User: The target is a bacterial DUF35 domain-containing protein: MIPHRLQLDYNLAPGWLQPWVEALEAGSALARTCAACGKVSFVPLRTCTCGCAEGTWTPLPGTATLERRTEGADGSFALVTFDGADTSTVVRLESFPEEMNRGTIAAAKDGLPALVLRPLTQENTP
The starting antibody Fv is: VH: QVQLVQSGAEVKKPGASVKVSCKASGYTFTDYIMHWVRQAPGQGLEWVGWIYPKGGFAFYAQKFRGRVTMTRDTSISTAYMELSRLRSDDTAVYYCARTLSITRRPYTALDPWGRGTLVTVSS VL: QAVLTQPPSVSGAPGQRVTISCTGSSSNTGAYQKVHWYQQLPGTAPKLLIYENNKRPSGVPDRFSGSKSGTSASLAITGLQAEDEADYYCQSQGSYDTPGVFGGGTQLTVL

The predicted pose of the binder on its target:
């Protein structure tokens, strides 16, 4: 059992986070790169753990590796690390086989900005 | 020997589409991000976008969104760039270029480059 | 607006030292952001010359060197040779809409 249950439900600050919200709606993994230390955070941090609030937006490839899975009342979730990111985050899983540990970001189906991962298929890998 | 071999020159009319190919050899195609960069005659380098062959996700410069599509066929280690609704100012040499390392961050240097594909758009 | 400014041209005699500047803003050449340099000989594709401010790939002579201070980067060429006559481009991280921005290029003429 994961001792922390983190669901991606939070209030978005539309001004600063607008590029990230637009990227989520398009199924794109948009990270933040710190101007001071170069840490790449996804989900993006307004203020880096080093204390700097300046950065650039960094589009990532959108593939990710599952670290831990959990089943909740509202569906399947996982702690994942996106390729190119220095941080981990919780995502909703969609149609994941139990043995699969690689996925790709997808646009949410229900019209809400949500962080959703689908399985990385053979067509998308060698 | 790492090589990127591009398709041959194209001549198109305005309003048409073009699809340029870039065949990779000498490395694991799916491990590296592939960039597309163009150069109009007598002009500098202009970034068009990139694709990650593992997963097929592509990211485009805002100028080209809606007109460019980047794809790949991992079975033949080939990346593609298609540009639609061509205009005369799309006349350029189009290069594919691989990221230097397997890091999945798009801001690494580019090495190697293909030799380029001249696309000429004229009435 | 992510712009990398290079001089349009520089020149030098054989054996001399020349420098090419690449100046950006805090959003594209700030403290962490890396600058890369490419050489483009006439009629050829660009070739990586310097990466991550000051690193040389294998096969690039040590008379090519790079540096970065603040929002400004510099390519130095010592012992200038005729075959160095080419266009030189810097590259850094740009904005969200134009990541991977290139400088406008510098034409080097060997006198």
């Amino acid at each position: 059992m994961i001792p922390h249950r983190l669901q991606l439900d939070y209030n978005l600050a539309p001004g600063w986070l607008q590029p990230w919200v637009e990227a989520l709606e398009a199924g794109s993994a948009l990270a933040r790169t710190c101007a001071a230390c170069g840490k790449v955070s996804f989900v993006p941090l307004r203020t880096c753990t080093c204390g700097c609030a300046e950065g650039t937006w960094t589009p990532l490839p959108g593939t990710a590796t599952l670290e831990r899975r959990t089943e909740g009342a509202d569906g399947s979730f996982a702690l994942v690390t996106f390729d190119g990111a220095d941080t981990s985050t919780v995502v909703r899983l969609e149609s994941f086989p139990e043995e699969m540990n690689r996925g790709t970001i997808a646009a949410a189906k229900d019209g809400l900005p949500a962080l959703v991962l689908r399985p990385l298929t053979q067509e998308n890998t060698p | 020997q790492v090589q990127l071999v591009q398709s041959g020159a194209e001549v198109k009319k305005p309003g048409a589409s073009v699809k340029v190919s870039c065949k990779a050899s000498g490395y694991t195609f799916t491990d590296y991000i592939m960039h597309w960069v163009r150069q109009a005659p007598g002009q500098g380098l202009e970034w068009v976008g990139w694709i990650y062959p593992k997963g097929g996700f592509a990211f485009y410069a805002q100028k080209f969104r809606g007109r460019v599509t980047m794809t790949r066929d991992t079975s033949i280690s080939t990346a593609y760039m298609e540009l639609s609704r061509l205009r005369s100012d799309d006349t350029a040499v189009y290069y594919c270029a691989r990221t230097l390392s397997i890091t999945r961050r798009p801001y690494t240097a580019l090495d190697p480059w293909g030799r380029g594909t001249l696309v000429t758009v004229s009435s | 607006q992510a712009v990398l400014t290079q001089p349009p041209s520089v020149s030098g005699a054989p054996g001399q030292r020349v420098t090419i500047s690449c100046t950006g803003s805090s959003s594209n050449t700030g403290a962490y952001q890396k600058v890369h340099w490419y050489q483009q000989l006439p009629g050829t594709a660009p070739k990586l010359l310097i990466y991550e401010n000051n690193k040389r790939p294998s096969g690039v002579p040590d008379r090519f060197s790079g540096s970065k201070s603040g929002t400004s980067a510099s390519l130095a060429i010592t012992g200038l040779q005729a075959e160095d006559e080419a266009d030189y481009y810097c590259q850094s991280q740009g904005s969200y809409d134009t990541p991977g921005v290139f400088g406008g290029g510098t034409q080097l003429t060997v006198l």
Where do they meet?

Expert: The Fv sits over target Thr56 to Thr63 and reaches the loops around Ala35, Asp83 and Leu120. Binder residues carry H: or L: for the heavy or light chain, target residues have no prefix, and numbering is sequential along each chain. All structures and binding changes here are computed predictions, not observations.

User: Do H:Lys54Tyr and L:Tyr32Gly together tend to improve or spoil binding?

Expert: They tend to improve predicted binding, and this variant becomes the incumbent, on which further substitutions build. In CDR-H2, H:Lys54 lies against Leu120, near the like charge of Arg102. Tyrosine removes that charge and packs against both Leu120 and Gln122. In CDR-L1, glycine gives up contact with Cys37 and Gly38 but keeps the backbone hydrogen bond to Ala35. Relief of repulsion may help, though neither substitution can take sole credit.

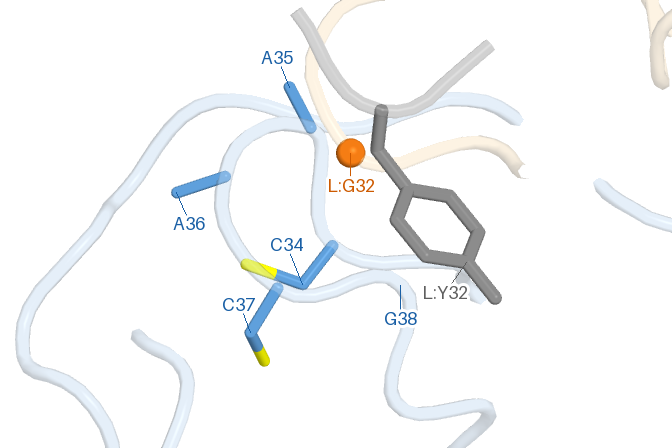
L:Tyr32Gly beside target Cys34 to Gly38, with the old side chain gray, the new residue orange and the target blue. Each close-up shows one of several predicted models, with close polar atoms joined by dashes; the text follows the consensus of the predictions, so the two can differ.

User: Statement: L:Ser95Asn would impair recognition of the target. True?

Expert: Not true; recognition is predicted to improve, so the asparagine is kept. This CDR-L3 residue only grazes Trp57 as serine, and Thr56 and Trp57 as asparagine. Elsewhere, H:Tyr54 adds contact with Thr121. These small shifts do not clearly explain the gain.

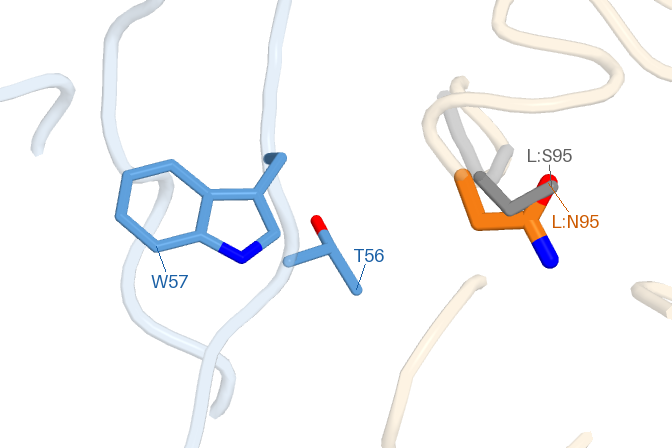
L:Ser95Asn near target Thr56 and Trp57.

User: Is the variant with H:Arg104Gln and L:Gly32Arg a gain or a loss?

Expert: A large predicted loss, leaving the incumbent in place. In CDR-H3, H:Arg104 rests against Asp83 and Arg102, while glutamine retains only Asp83. L:Gly32, whose backbone bonds to Ala36 in the incumbent, becomes an arginine that leans on Ala35 without that bond. Either change could be responsible.

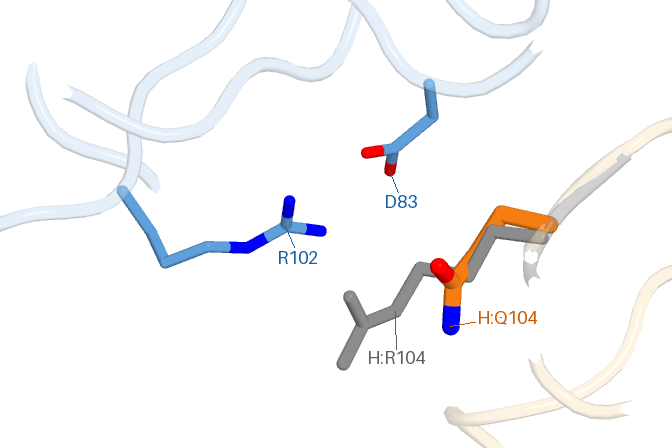
H:Arg104Gln with target Asp83 and Arg102.

User: How would binding shift if the binder took on H:Arg104Gln alone?

Expert: It is predicted to weaken greatly, so this substitution is harmful by itself and arginine stays. Glutamine again touches Asp83 but loses Arg102. Removing the repulsion from Arg102 might seem helpful, but a long, positive side chain beside acidic Asp83 plausibly matters more.

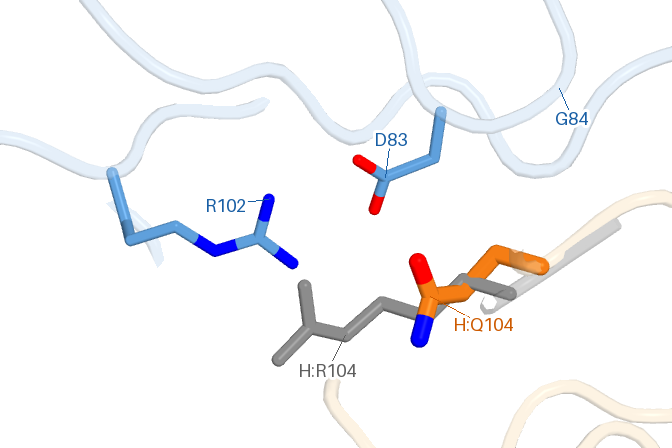
H:Arg104Gln among target Asp83, Gly84 and Arg102.

User: Any binding benefit from H:Tyr54Ser?

Expert: None. It is a large predicted liability and is dropped. Tyrosine spans Leu120, Thr121 and Gln122, whereas serine merely brushes Thr63 and Leu120. Nearby H:Phe57 changes partners, and a new salt bridge from H:Arg104 to Asp83 does not compensate. Serine seems too small to cover this target loop.

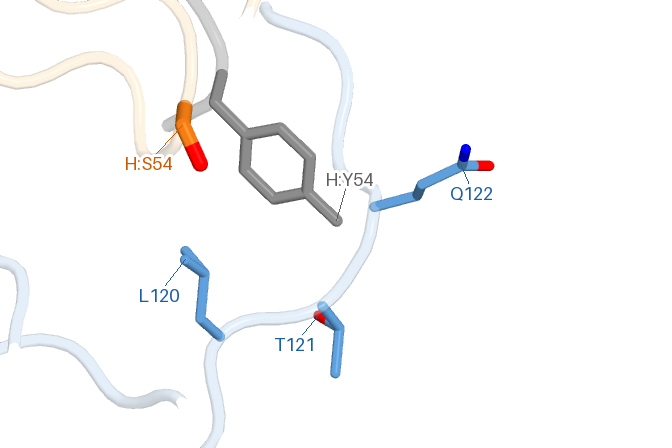
H:Tyr54Ser beside target Leu120, Thr121 and Gln122.

User: Do H:Tyr54His and L:Asn95Val tend to improve or spoil binding?

Expert: They tend to spoil predicted binding badly, and neither is kept. Histidine holds Leu120 but lets go of Thr121 and Gln122, while valine loses asparagine's faint touch on Thr56 and Trp57. A smaller ring may cover too little of the loop, although the two effects cannot be separated.

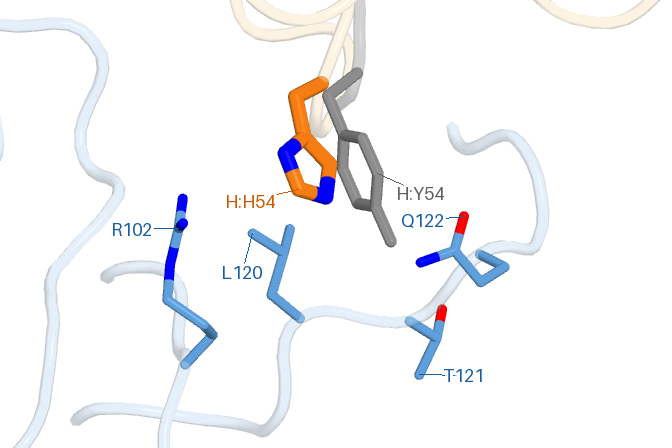
H:Tyr54His with target Arg102 and Leu120 to Gln122.

User: Statement: L:Gln93Leu with L:Gly94Arg would impair recognition. True?

Expert: True, predicted recognition is severely impaired, and the incumbent stands. In its CDR-L3, L:Gln93 hydrogen-bonds to Thr33 and Thr58, and L:Gly94 skims Thr56. The variant cannot be placed reliably on the target, so its contacts are unknown. Leucine's side chain cannot form those bonds and arginine may crowd the loop, but both explanations are inferences.

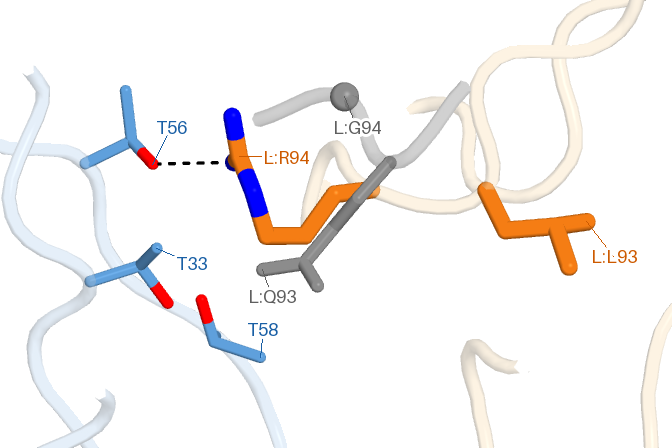
L:Gln93Leu and L:Gly94Arg with target Thr33, Thr56 and Thr58.

User: Is the variant with H:Phe57Gln and L:Gly100Asn a gain or a loss?

Expert: A predicted gain, and it becomes the incumbent. In CDR-H2, phenylalanine lies against Thr63, Thr104 and Leu120. Glutamine instead meets Pro61 and hydrogen-bonds to Thr104, so an amide may suit this partly polar patch. Position L:100 makes no lasting target contact either way, but an indirect contribution through CDR-L3 remains possible.

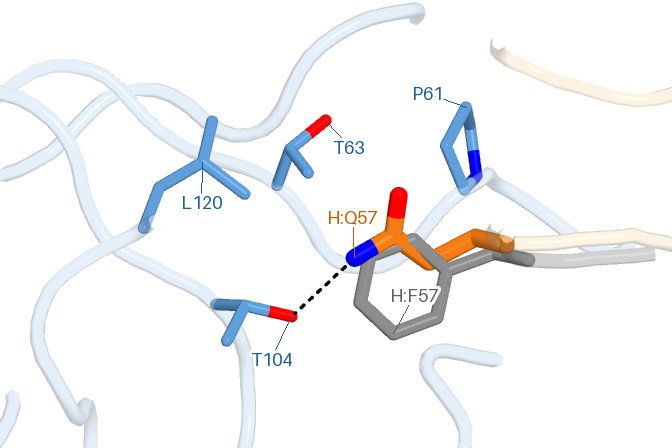
H:Phe57Gln among target Pro61, Thr63, Thr104 and Leu120.

User: How would binding shift with H:Tyr54Asn and H:Arg104Glu?

Expert: It is expected to weaken, so both are set aside. Asparagine only grazes Arg102 and the Leu120 to Gln122 stretch that tyrosine covers. Glutamate loses Arg102 and puts a negative charge against Asp83. The bond from H:Gln57 to Thr104 also disappears. Poorer packing and repulsion could both contribute.

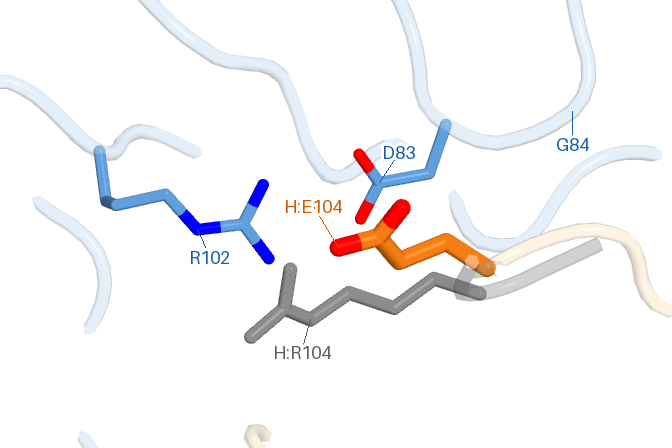
H:Arg104Glu near target Asp83, Gly84 and Arg102.

User: Any binding benefit from H:Tyr52Phe?

Expert: No predicted benefit, no harm, and the incumbent keeps tyrosine. Both rings rest on Thr63 from CDR-H2, but phenylalanine lacks the hydroxyl that bonds to Arg102. That bond apparently adds little.

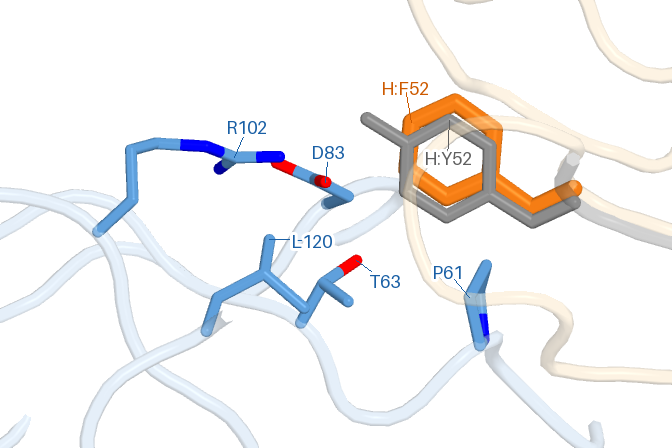
H:Tyr52Phe with target Pro61, Thr63 and Arg102.

User: Do H:Gly55Trp and L:Asn95Tyr tend to improve or spoil binding?

Expert: They tend to spoil modelled binding severely and are not carried forward. H:Gly55 in CDR-H2 hardly reaches Leu120 and Thr121, while tryptophan presses on Pro61, Gly62, Thr63 and Thr104. However, the bonds from H:Tyr52 to Arg102 and H:Gln57 to Thr104 vanish. Position L:95 only brushes Trp57 before and after. The bulky indole may displace its neighbors, though its effect is not isolated.

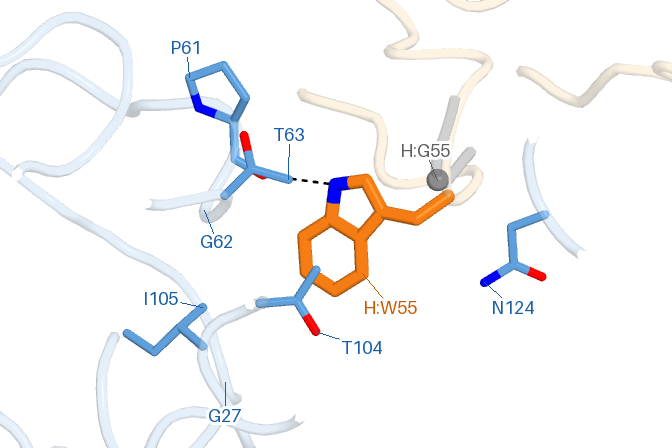
H:Gly55Trp beside target Pro61, Gly62, Thr63 and Thr104.

User: Statement: H:Tyr107Glu with L:Pro99Tyr would impair recognition. True?

Expert: True, computed recognition is greatly impaired, so the incumbent remains. H:Tyr107 in CDR-H3 lies across Thr58 and Pro59 and bonds to the Pro59 backbone, whereas glutamate scarcely reaches Thr58. In CDR-L3, tyrosine adds Thr58 to proline's contact with Pro59, but the bonds from L:Ala31 to Ala35 and L:Gln93 to Thr33 are lost. The new ring apparently cannot replace the one removed.

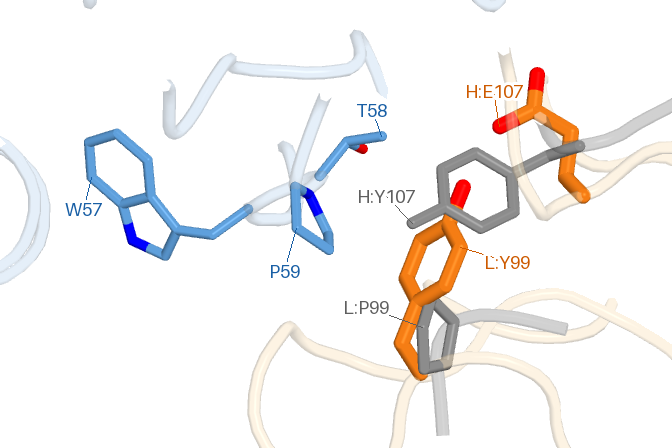
H:Tyr107Glu and L:Pro99Tyr around target Trp57, Thr58 and Pro59.

User: Is the variant with H:Pro106Ile and L:Tyr96Met a gain or a loss?

Expert: Seemingly neither; it is a wash in the predictions and is not adopted. Isoleucine keeps proline's contact with Pro61 and adds Gly84, while methionine keeps tyrosine's contact with Leu30 and adds Trp57. Meanwhile, H:Arg105 loses its hold on Gly84, and H:Gln57 its bond to Thr104. The extra hydrophobic packing may just offset those losses.

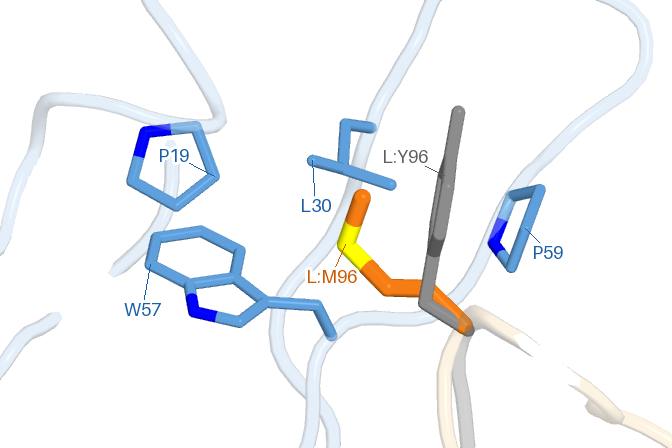
L:Tyr96Met near target Leu30, Trp57 and Pro59.

User: How would binding shift if the binder took on L:Pro99Leu?

Expert: It is predicted to weaken, so proline stays. Leucine still touches Pro59, and its CDR-L3 neighbors gain contacts with Trp57. Yet L:Ala31, L:Gln93 and H:Gln57 lose their bonds to Ala35, Thr33 and Thor104, respectively. The same light-chain bonds vanish in the variant with tyrosine here, suggesting that proline's rigid ring helps position the loops.

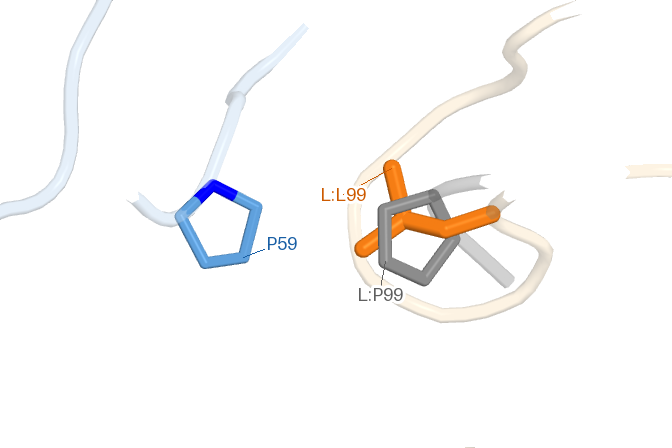
L:Pro99Leu beside target Pro59.

User: Any binding benefit from H:Tyr107Val?

Expert: None. It is a predicted liability, and tyrosine is retained. Valine has no stable target contact, forfeiting both the packing against Thr58 and Pro59 and the bond to the Pro59 backbone. Hydrophobicity alone seems insufficient without tyrosine's reach and hydroxyl.

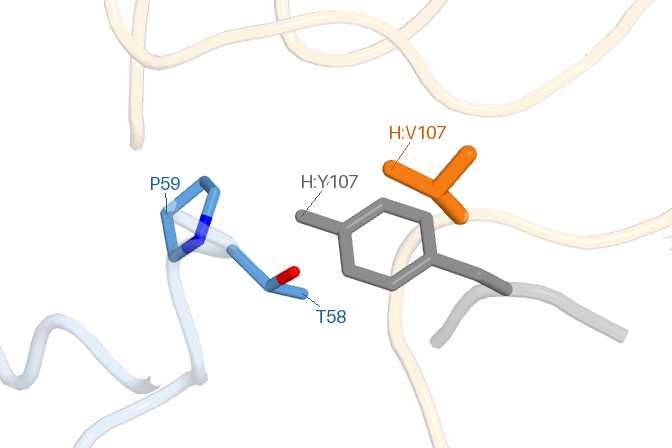
H:Tyr107Val with target Thr58 and Pro59.

User: Do H:Arg105Tyr and H:Tyr107Met tend to improve or spoil binding?

Expert: They tend to spoil predicted binding, and the incumbent holds. H:Arg105 forms a salt bridge with Asp86 and bonds to the Gly84 and Ala85 backbone. Tyrosine trades these for packing against Val40, Thr58, Leu60 and Gly84. Methionine only skims Thr58 and Pro59, without the bond H:Tyr107 makes. Lost polar contacts at either position may account for the decline.

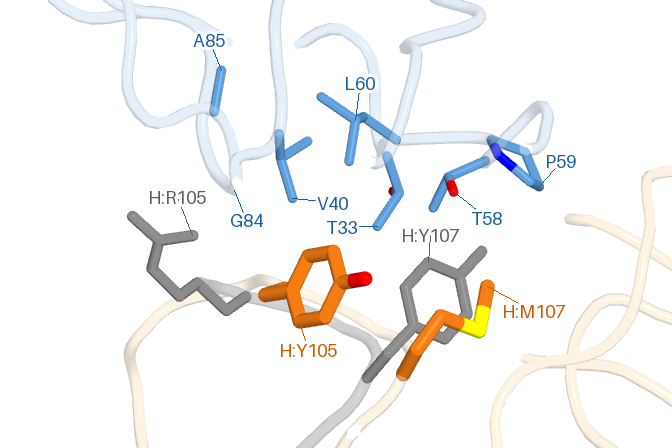
H:Arg105Tyr and H:Tyr107Met among target Val40, Thr58 to Leu60, Gly84 and Ala85.

User: Which variant ranks best overall?

Expert: The one carrying H:Lys54Tyr, H:Phe57Gln, L:Tyr32Gly, L:Ser95Asn and L:Gly100Asn, which is predicted to bind far better than the start, with a confidently modelled interface.
Its sequence is: VH: QVQLVQSGAEVKKPGASVKVSCKASGYTFTDYIMHWVRQAPGQGLEWVGWIYPYGGQAFYAQKFRGRVTMTRDTSISTAYMELSRLRSDDTAVYYCARTLSITRRPYTALDPWGRGTLVTVSS VL: QAVLTQPPSVSGAPGQRVTISCTGSSSNTGAGQKVHWYQQLPGTAPKLLIYENNKRPSGVPDRFSGSKSGTSASLAITGLQAEDEADYYCQSQGNYDTPNVFGGGTQLTVL

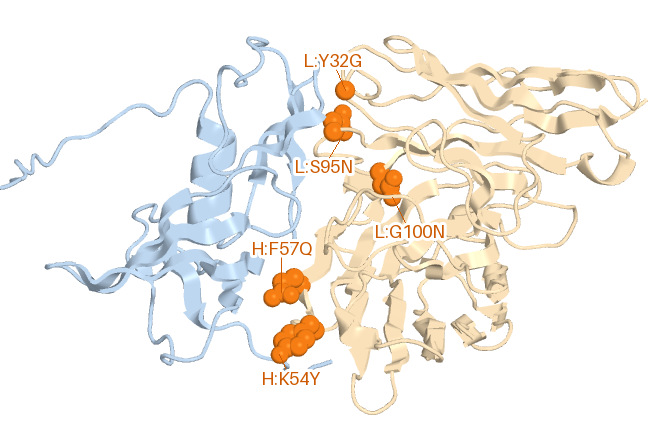
The whole final complex, with the target pale blue, the binder pale orange and side chains that differ from the start as orange spheres.

User: What does this target want from a binder?

Expert: The predictions favor tyrosine at H:54 to cover Leu120 to Gln122, tyrosine at H:107 against Thr58 and Pro59, arginine at H:104 beside Asp83, and proline at L:99. Asparagine is preferred to serine at L:95, for unclear reasons. With support only from paired substitutions, they also favor arginine at H:105 for Asp86, hydrogen-bonding glutamines at H:57 and L:93, and glycine at L:32.

They tolerate phenylalanine at H:52, and isoleucine at H:106 together with methionine at L:96. They argue against shrinking the tyrosines at H:54 and H:107, removing the positive charge at H:104 and, less certainly, putting bulky side chains in place of the glycines at H:55 and L:94.